The target is a 6-pyruvoyl tetrahydropterin synthase family protein from a Thermoplasmatota archaeon.

Target sequence: MNSIRLELDGWEKSITFSACHILPGHEKCGRMHGHNYAIHLRIEGEPKGKGVVYDFVPIKTKLKEIAERFDHGVLIPAGSENVNIKEDEVLFEIEEDRYIFPKTDSIIMDLERTTAEYLAKYILEKIIEEMRFPDNIKAVEIGVDESRGQGAWARRELDE

Starting nanobody, numbered sequentially: QVQLVESGGGLVQAGGSLRLSCAASGRSISKYIMGWFRQAPGKEREFVAAIFQVKGKTYYADSVKGRFTISRDNAKNTVYLQMNSLKPEDTAVYYCAAADTVIKWPIRSEDYGYWGQGTQVTVSS

Predicted starting complex, target first:
Amino acid sequence: MNSIRLELDGWEKSITFSACHILPGHEKCGRMHGHNYAIHLRIEGEPKGKGVVYDFVPIKTKLKEIAERFDHGVLIPAGSENVNIKEDEVLFEIEEDRYIFPKTDSIIMDLERTTAEYLAKYILEKIIEEMRFPDNIKAVEIGVDESRGQGAWARRELDE
Amino acid sequence: QVQLVESGGGLVQAGGSLRLSCAASGRSISKYIMGWFRQAPGKEREFVAAIFQVKGKTYYADSVKGRFTISRDNAKNTVYLQMNSLKPEDTAVYYCAAADTVIKWPIRSEDYGYWGQGTQVTVSS
């Protein structure tokens, strides 16, 4: 195995955001609650040129930009049957409970759920679409933690 | 980079119907939230309708609810706006737009990064 794995730890590099959400159908997470999230990166590949696998600076900047888009927001899954997006507000209804969020606080996501799994997949897709990965890079992974030690990872193989 | 081309505009009498099409190329519309906006002469561009990829979720401006229907056909990479019961105040240039799957608000034109060149709709009395 000739591959080297590079890692960015979002907690250590301050690639983090604070957000809140509701996960209908879960016992505890079905209540409104928040997390401090971290975004992690793993890149697997072989060294090239001067022994470098990949330059972290552009991708670290991109990940911080993504984190900022979610920061201080209410994560709203547009595909949830519990969600109604109105002209000036979001209505989130679970059984007898009603939550009303101002539009300015709401981050509307084209997703069914706002779990760490879905966030990780979304961020990975954006990174693959927007960043260059030379042919020495074999795989890219994005992790999203809802707290230290708890999160989900998404992976993309870049081989043909 | 998605490119968008609107068609189907024209002159119609009040009470009539038109169907606008927005043909996309370069990327699948499944990568975007798709929207329609309109701009009447001397007015600011305003939101008409949006369709999310997830479950075909749709949203409409209050002024068009019940009269307009946004839809999409992924196989043809095309978004439609069916406009019924047209009124003179619907006269405008209609624009198709595409946005990232994460946006602050579907009404905001600032959240849409890709735009068509527009198609004229004129509703006569």

All structures and outcomes here are computed, and none has been confirmed by experiment.

Hypothetically, would F52L/Y59S make this binder worse or better at binding the target? Far worse, by prediction. In CDR2, F52 rests against target A78, I108 and D110, and Y59 against target I85. The variant cannot be placed reliably, perhaps because both aromatic rings give way to smaller side chains.

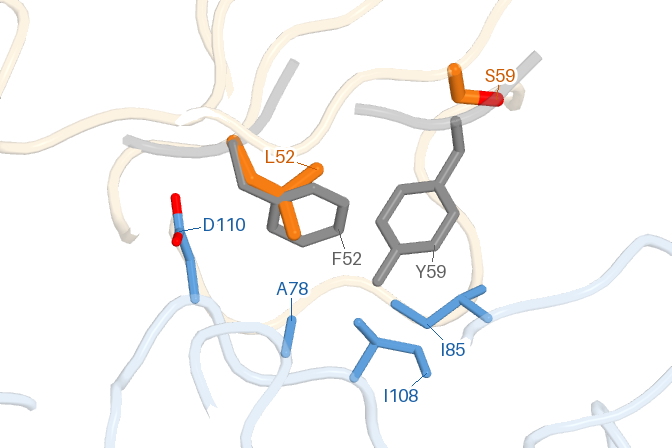
F52L/Y59S near target A78, I85, I108 and D110, with old side chains gray, new ones orange and target residues blue. In every panel, a dashed line is a polar contact in that particular model; some don't hold up in repeat predictions, and the text doesn't count them.

Following F52Y/I103T, how does predicted binding compare with the starting design? It is much weaker, with no dependable pose. F52 gains a hydroxyl, while I103 in CDR3, whose backbone pairs with target I108, becomes smaller and more polar. Either could disturb the fit around that hydrophobic target residue.

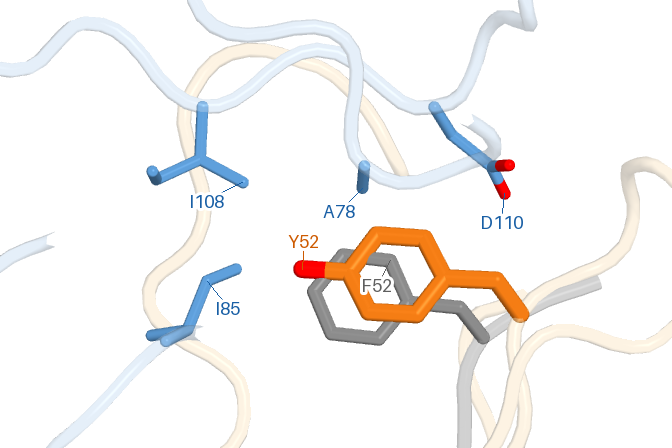
F52Y beside target A78, I85, I108 and D110.

Is Y32D/I107F expected to enhance or reduce affinity? It is expected to enhance it, and this variant becomes the incumbent, the best design so far. Binder I107 only grazes target E87, whereas F107 lies across I85, K86 and E87, so the broader ring is the likelier cause. Position 32 in CDR1 hardly reaches the target either way. Binder Y59 also gains a hydrogen bond to the target's I85 backbone, though binder K31 loses its salt bridge to target E129.

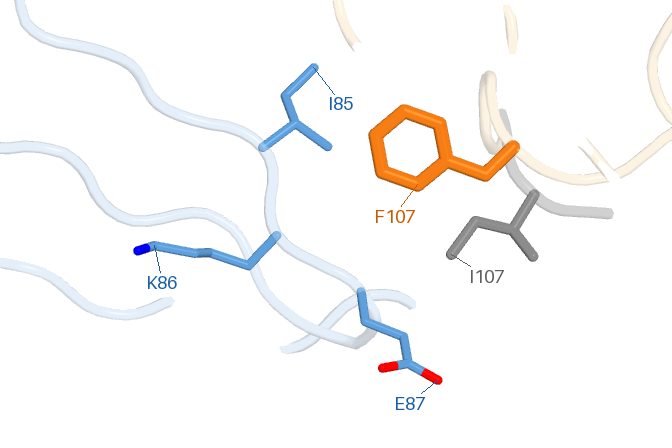
I107F with target I85, K86 and E87.

Would T101V/K104E make the modelled binding worse or better? Far worse. In CDR3, T101 pairs backbone to backbone with target D110, but valine gives that up and engages Y122. Binder K104 hydrogen-bonds to the backbone of target K103, T104 and S106, and glutamate loses all these bonds. A carboxylate cannot donate them as lysine does, although the two mutations' effects cannot be separated.

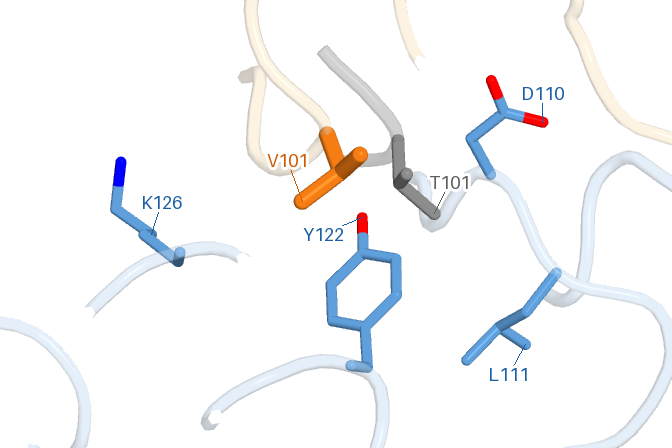
T101V among target D110, L111, Y122 and K126.

After F52L/V54P, how does the binder compare with the incumbent? It is predicted to bind far worse, and its placement is uncertain. V54 nestles against the target loop residues G79 and D110 to E112, with a backbone hydrogen bond to D110. Proline has no amide hydrogen and restricts the backbone, which may spoil that fit, while leucine removes the ring at binder position 52.

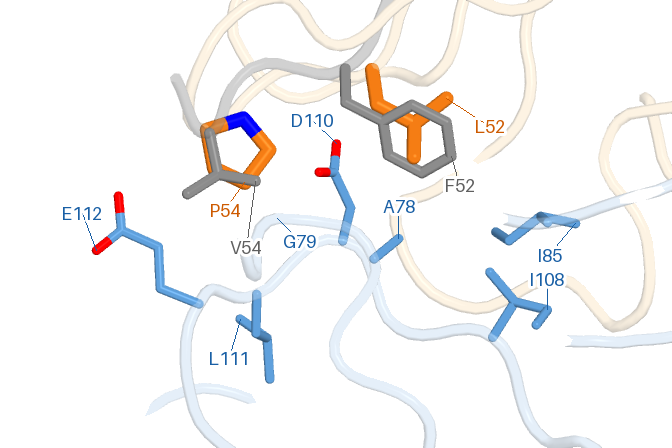
V54P/F52L near target A78, G79, I108 and D110 to E112.

Should V54H/K57I/Y59F be expected to raise or lower affinity? To lower it greatly, with no trustworthy pose emerging. Isoleucine cannot make K57's hydrogen bonds to the backbone of target A78, S80 and V83, and phenylalanine lacks Y59's hydroxyl. Histidine may also be too bulky for V54's place against the target loops. Which change matters most is unresolved.

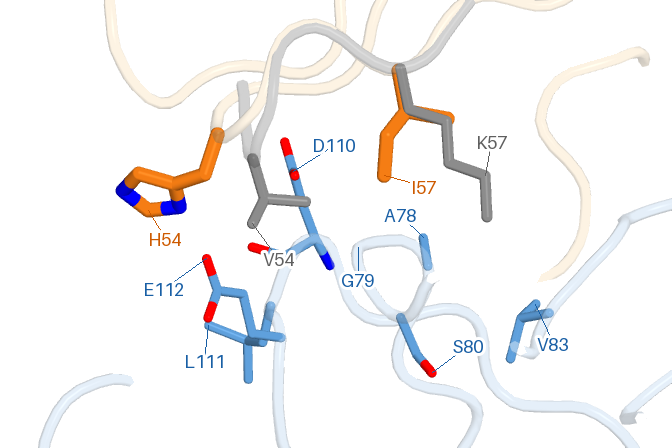
V54H/K57I laid onto the earlier design's pose, near target A78, G79, S80, V83 and D110 to E112.

Hypothetically, would G56D/R108S weaken or strengthen binding? It is predicted to strengthen it, and both mutations enter the incumbent. Direct contacts do not explain this: binder position 56 makes no consistent contact, and 108 only brushes target K103. Removing a positive charge near that lysine might help. Elsewhere, binder K55 gains a salt bridge to target E112, and binder D100 settles against target Y122.

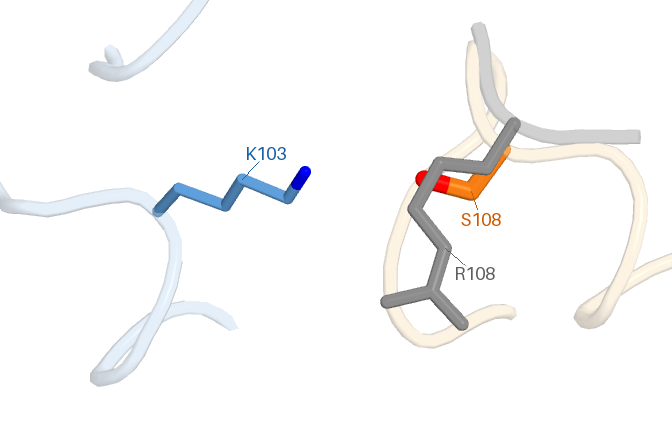
R108S near target K103.

Following Y59F/T101L, where does predicted binding stand? It is worse than the incumbent's. F59 still touches target I85 but no longer hydrogen-bonds to its backbone. L101 loses both the backbone pairing and the packing with target D110, and neighboring binder D100 lets go of target Y122. The longer leucine may sit poorly here, though the missing hydroxyl at 59 could contribute too.

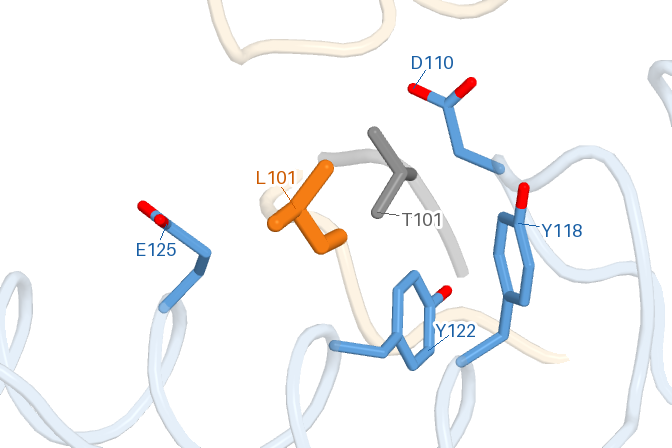
T101L with target D110, Y118, Y122 and E125.

Is I103F/P106G expected to be affinity-enhancing or affinity-reducing? Strongly reducing, in the model. Binder F103 leaves the strand at target I108 for I66, R69, F70, Y122 and K126, while glycine loses P106's contact with target I85. The new ring contacts apparently cannot make up for the lost backbone pairing and a more flexible CDR3.

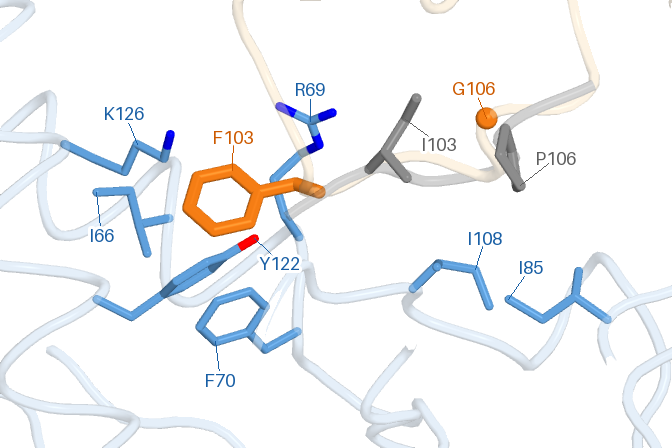
I103F/P106G with target I66, R69, F70, I85, I108, Y122 and K126.

Would F52Y/D100E/T101D leave the binder worse or better in the prediction? Far worse. Y52 keeps the same partners as phenylalanine. E100 forms a salt bridge with target R69, but drops D100's links to Y122 and K126 and approaches the negative E130. D101 retains its backbone bond yet puts a carboxylate beside target D110. Charge repulsion is a plausible cause.

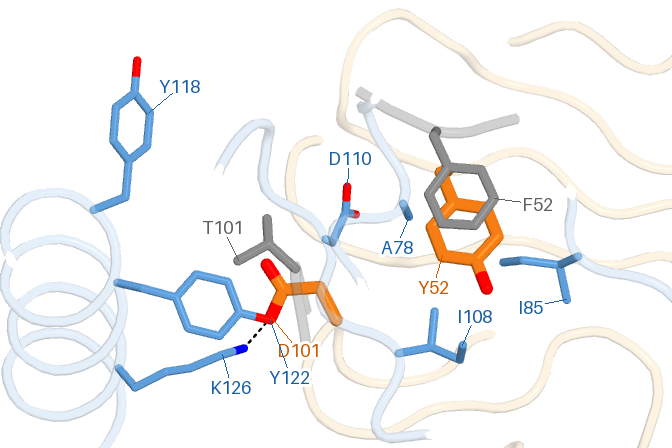
F52Y/T101D near target A78, I108, D110, Y122 and K126.

With D32Y/K57I/K104R, how does the binder compare with the incumbent? It is predicted to bind better and takes over as incumbent. The restored Y32 still scarcely meets target D110. I57 trades lysine's hydrogen bonds for contact with target G79, and R104 loses its predecessor's bonds to the target backbone, so neither lysine appears essential. Binder K55 gains a hydrogen bond to the G79 backbone, and binder R27 leans on target E129, but the contacts do not clearly account for the gain.

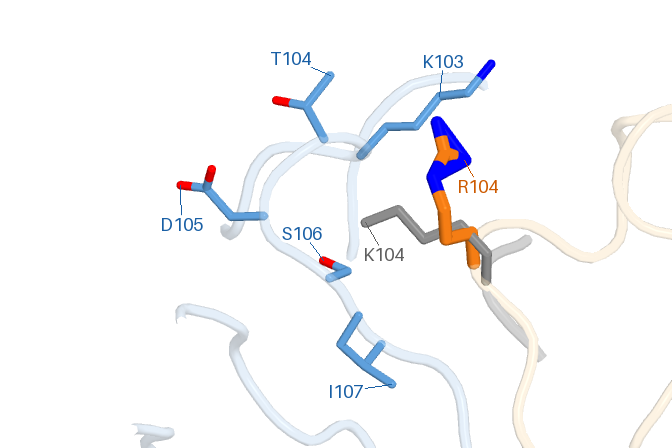
K104R beside target K103, T104, D105, S106 and I107.

Is Y59H/F107Y expected to help or harm affinity? It is expected to do great harm. H59 preserves both the hydrogen bond and the contact with target I85, whereas Y107 slips off I85 and keeps only K86 and E87. Binder I103 also loses its packing against target I108, and binder K31 its salt bridge to target E125. Poorer hydrophobic cover may matter, though the drop is large for such modest changes.

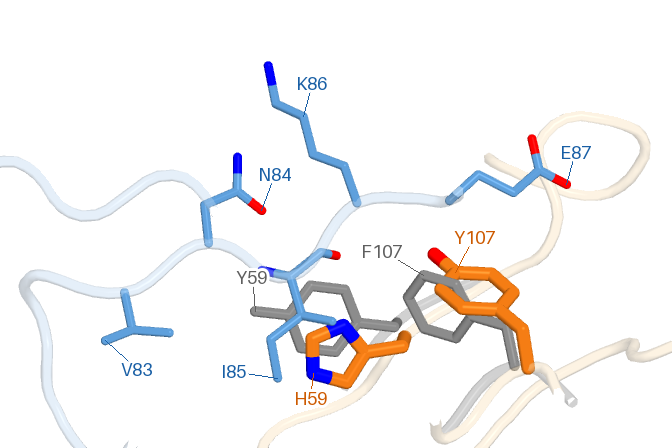
F107Y/Y59H along target V83 to E87.

Hypothetically, would T101N/W105Y make binding worse or better? Much worse, as modelled. N101 keeps the backbone pairing with target D110. W105, in CDR3, spans target I85, D88, E89, V90, K103 and I108, but tyrosine loses D88, V90 and I108 while shifting toward K86 and E87. Its new hydrogen bonds to the target backbone probably cannot replace the larger ring's reach, although N101 may share responsibility.

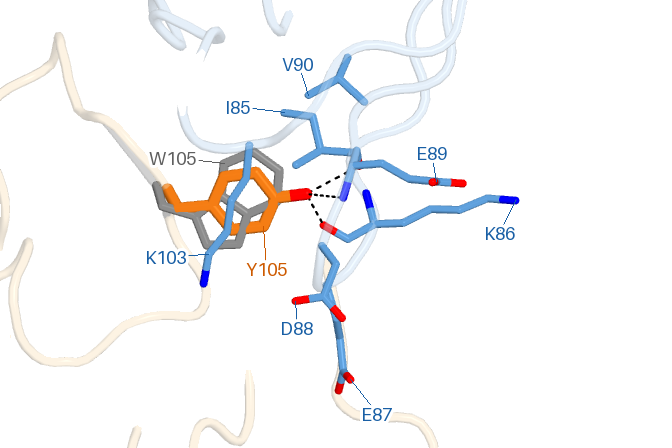
W105Y with target I85 to V90 and K103.

Following I33R/W105R/F107Y, how does computed binding compare? It falls far below the incumbent's, and the model finds no convincing arrangement. Binder I33 lies against target D110, where arginine might seem a good charge match. However, the variant also replaces the broad ring of W105 with a flexible, charged chain and makes F107 more polar, likely undermining the cover over target I85.

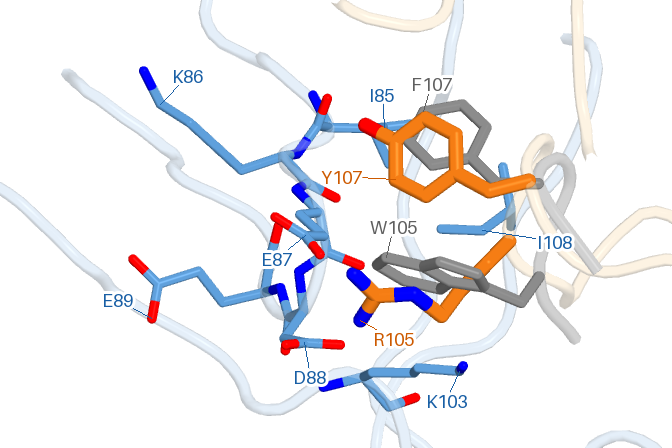
W105R/F107Y laid onto the earlier design's pose, near target I85 to E89, K103 and I108.

Is R27E/K31R/Y59F expected to enhance or reduce affinity? The expectation is a reduction. In CDR1, R27 and K31 form salt bridges with target E129 and E125 on a helix. E27 loses contact, as fits a like charge, and R31 takes over E129, leaving E125 without its former partner. F59 again lacks the hydrogen bond to target I85, so either loss could be responsible.

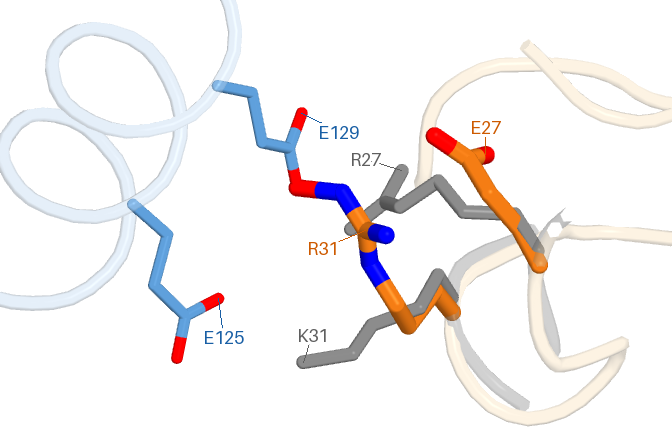
K31R/R27E near target E125 and E129.

Would Y59G/T101S/I103R make predicted binding worse or better? Far worse, with no reliable pose. Glycine strips away the ring that meets target I85, serine trims the side chain beside target D110, and arginine brings a charge to the hydrophobic contact with target I108. Any of these could unsettle the interface.

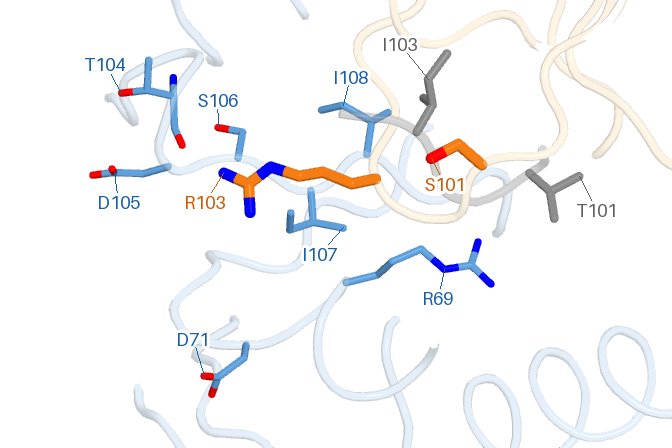
I103R/T101S laid onto the earlier design's pose, near target R69, D71 and T104 to I108.

Which design comes out best overall? The one carrying G56D/K57I/K104R/I107F/R108S, with Y32 back in place. It is predicted to bind far better than the starting nanobody, with a confidently modelled interface.

Final sequence: QVQLVESGGGLVQAGGSLRLSCAASGRSISKYIMGWFRQAPGKEREFVAAIFQVKDITYYADSVKGRFTISRDNAKNTVYLQMNSLKPEDTAVYYCAAADTVIRWPFSSEDYGYWGQGTQVTVSS

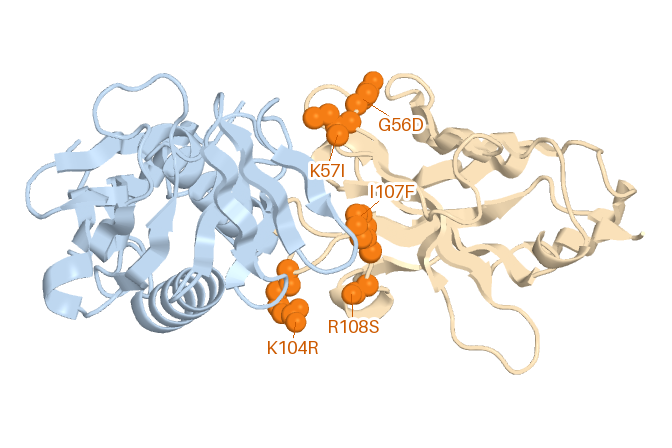
The final complex, with the target pale blue, the binder pale orange and side chains that differ from the start as orange spheres.

What does this target want from a binder? The predictions favor a CDR3 whose backbone pairs with target I108 and D110, through a hydrophobic I103 and a small, uncharged T101, while binder V102 meets target F70, M109 and Y122. They favor broad rings around target I85, namely binder W105, F107 and Y59, the last also supplying a hydrogen bond, with P106 alongside. In CDR2, they favor F52 and a compact V54 against the target's A78 and D110 loops. Complementary charges line the edges: binder D100 with target R69 and K126, R27 with E129, K31 with E125, and K55 with E112.

Binder positions 32, 56, 57, 104 and 108 show room for change. The predictions discourage shrinking the aromatic side chains or making them more polar, disrupting the CDR3 backbone pairing, and placing acidic residues near target D110 or E129. Because every variant combines mutations, these preferences for individual positions remain inferences.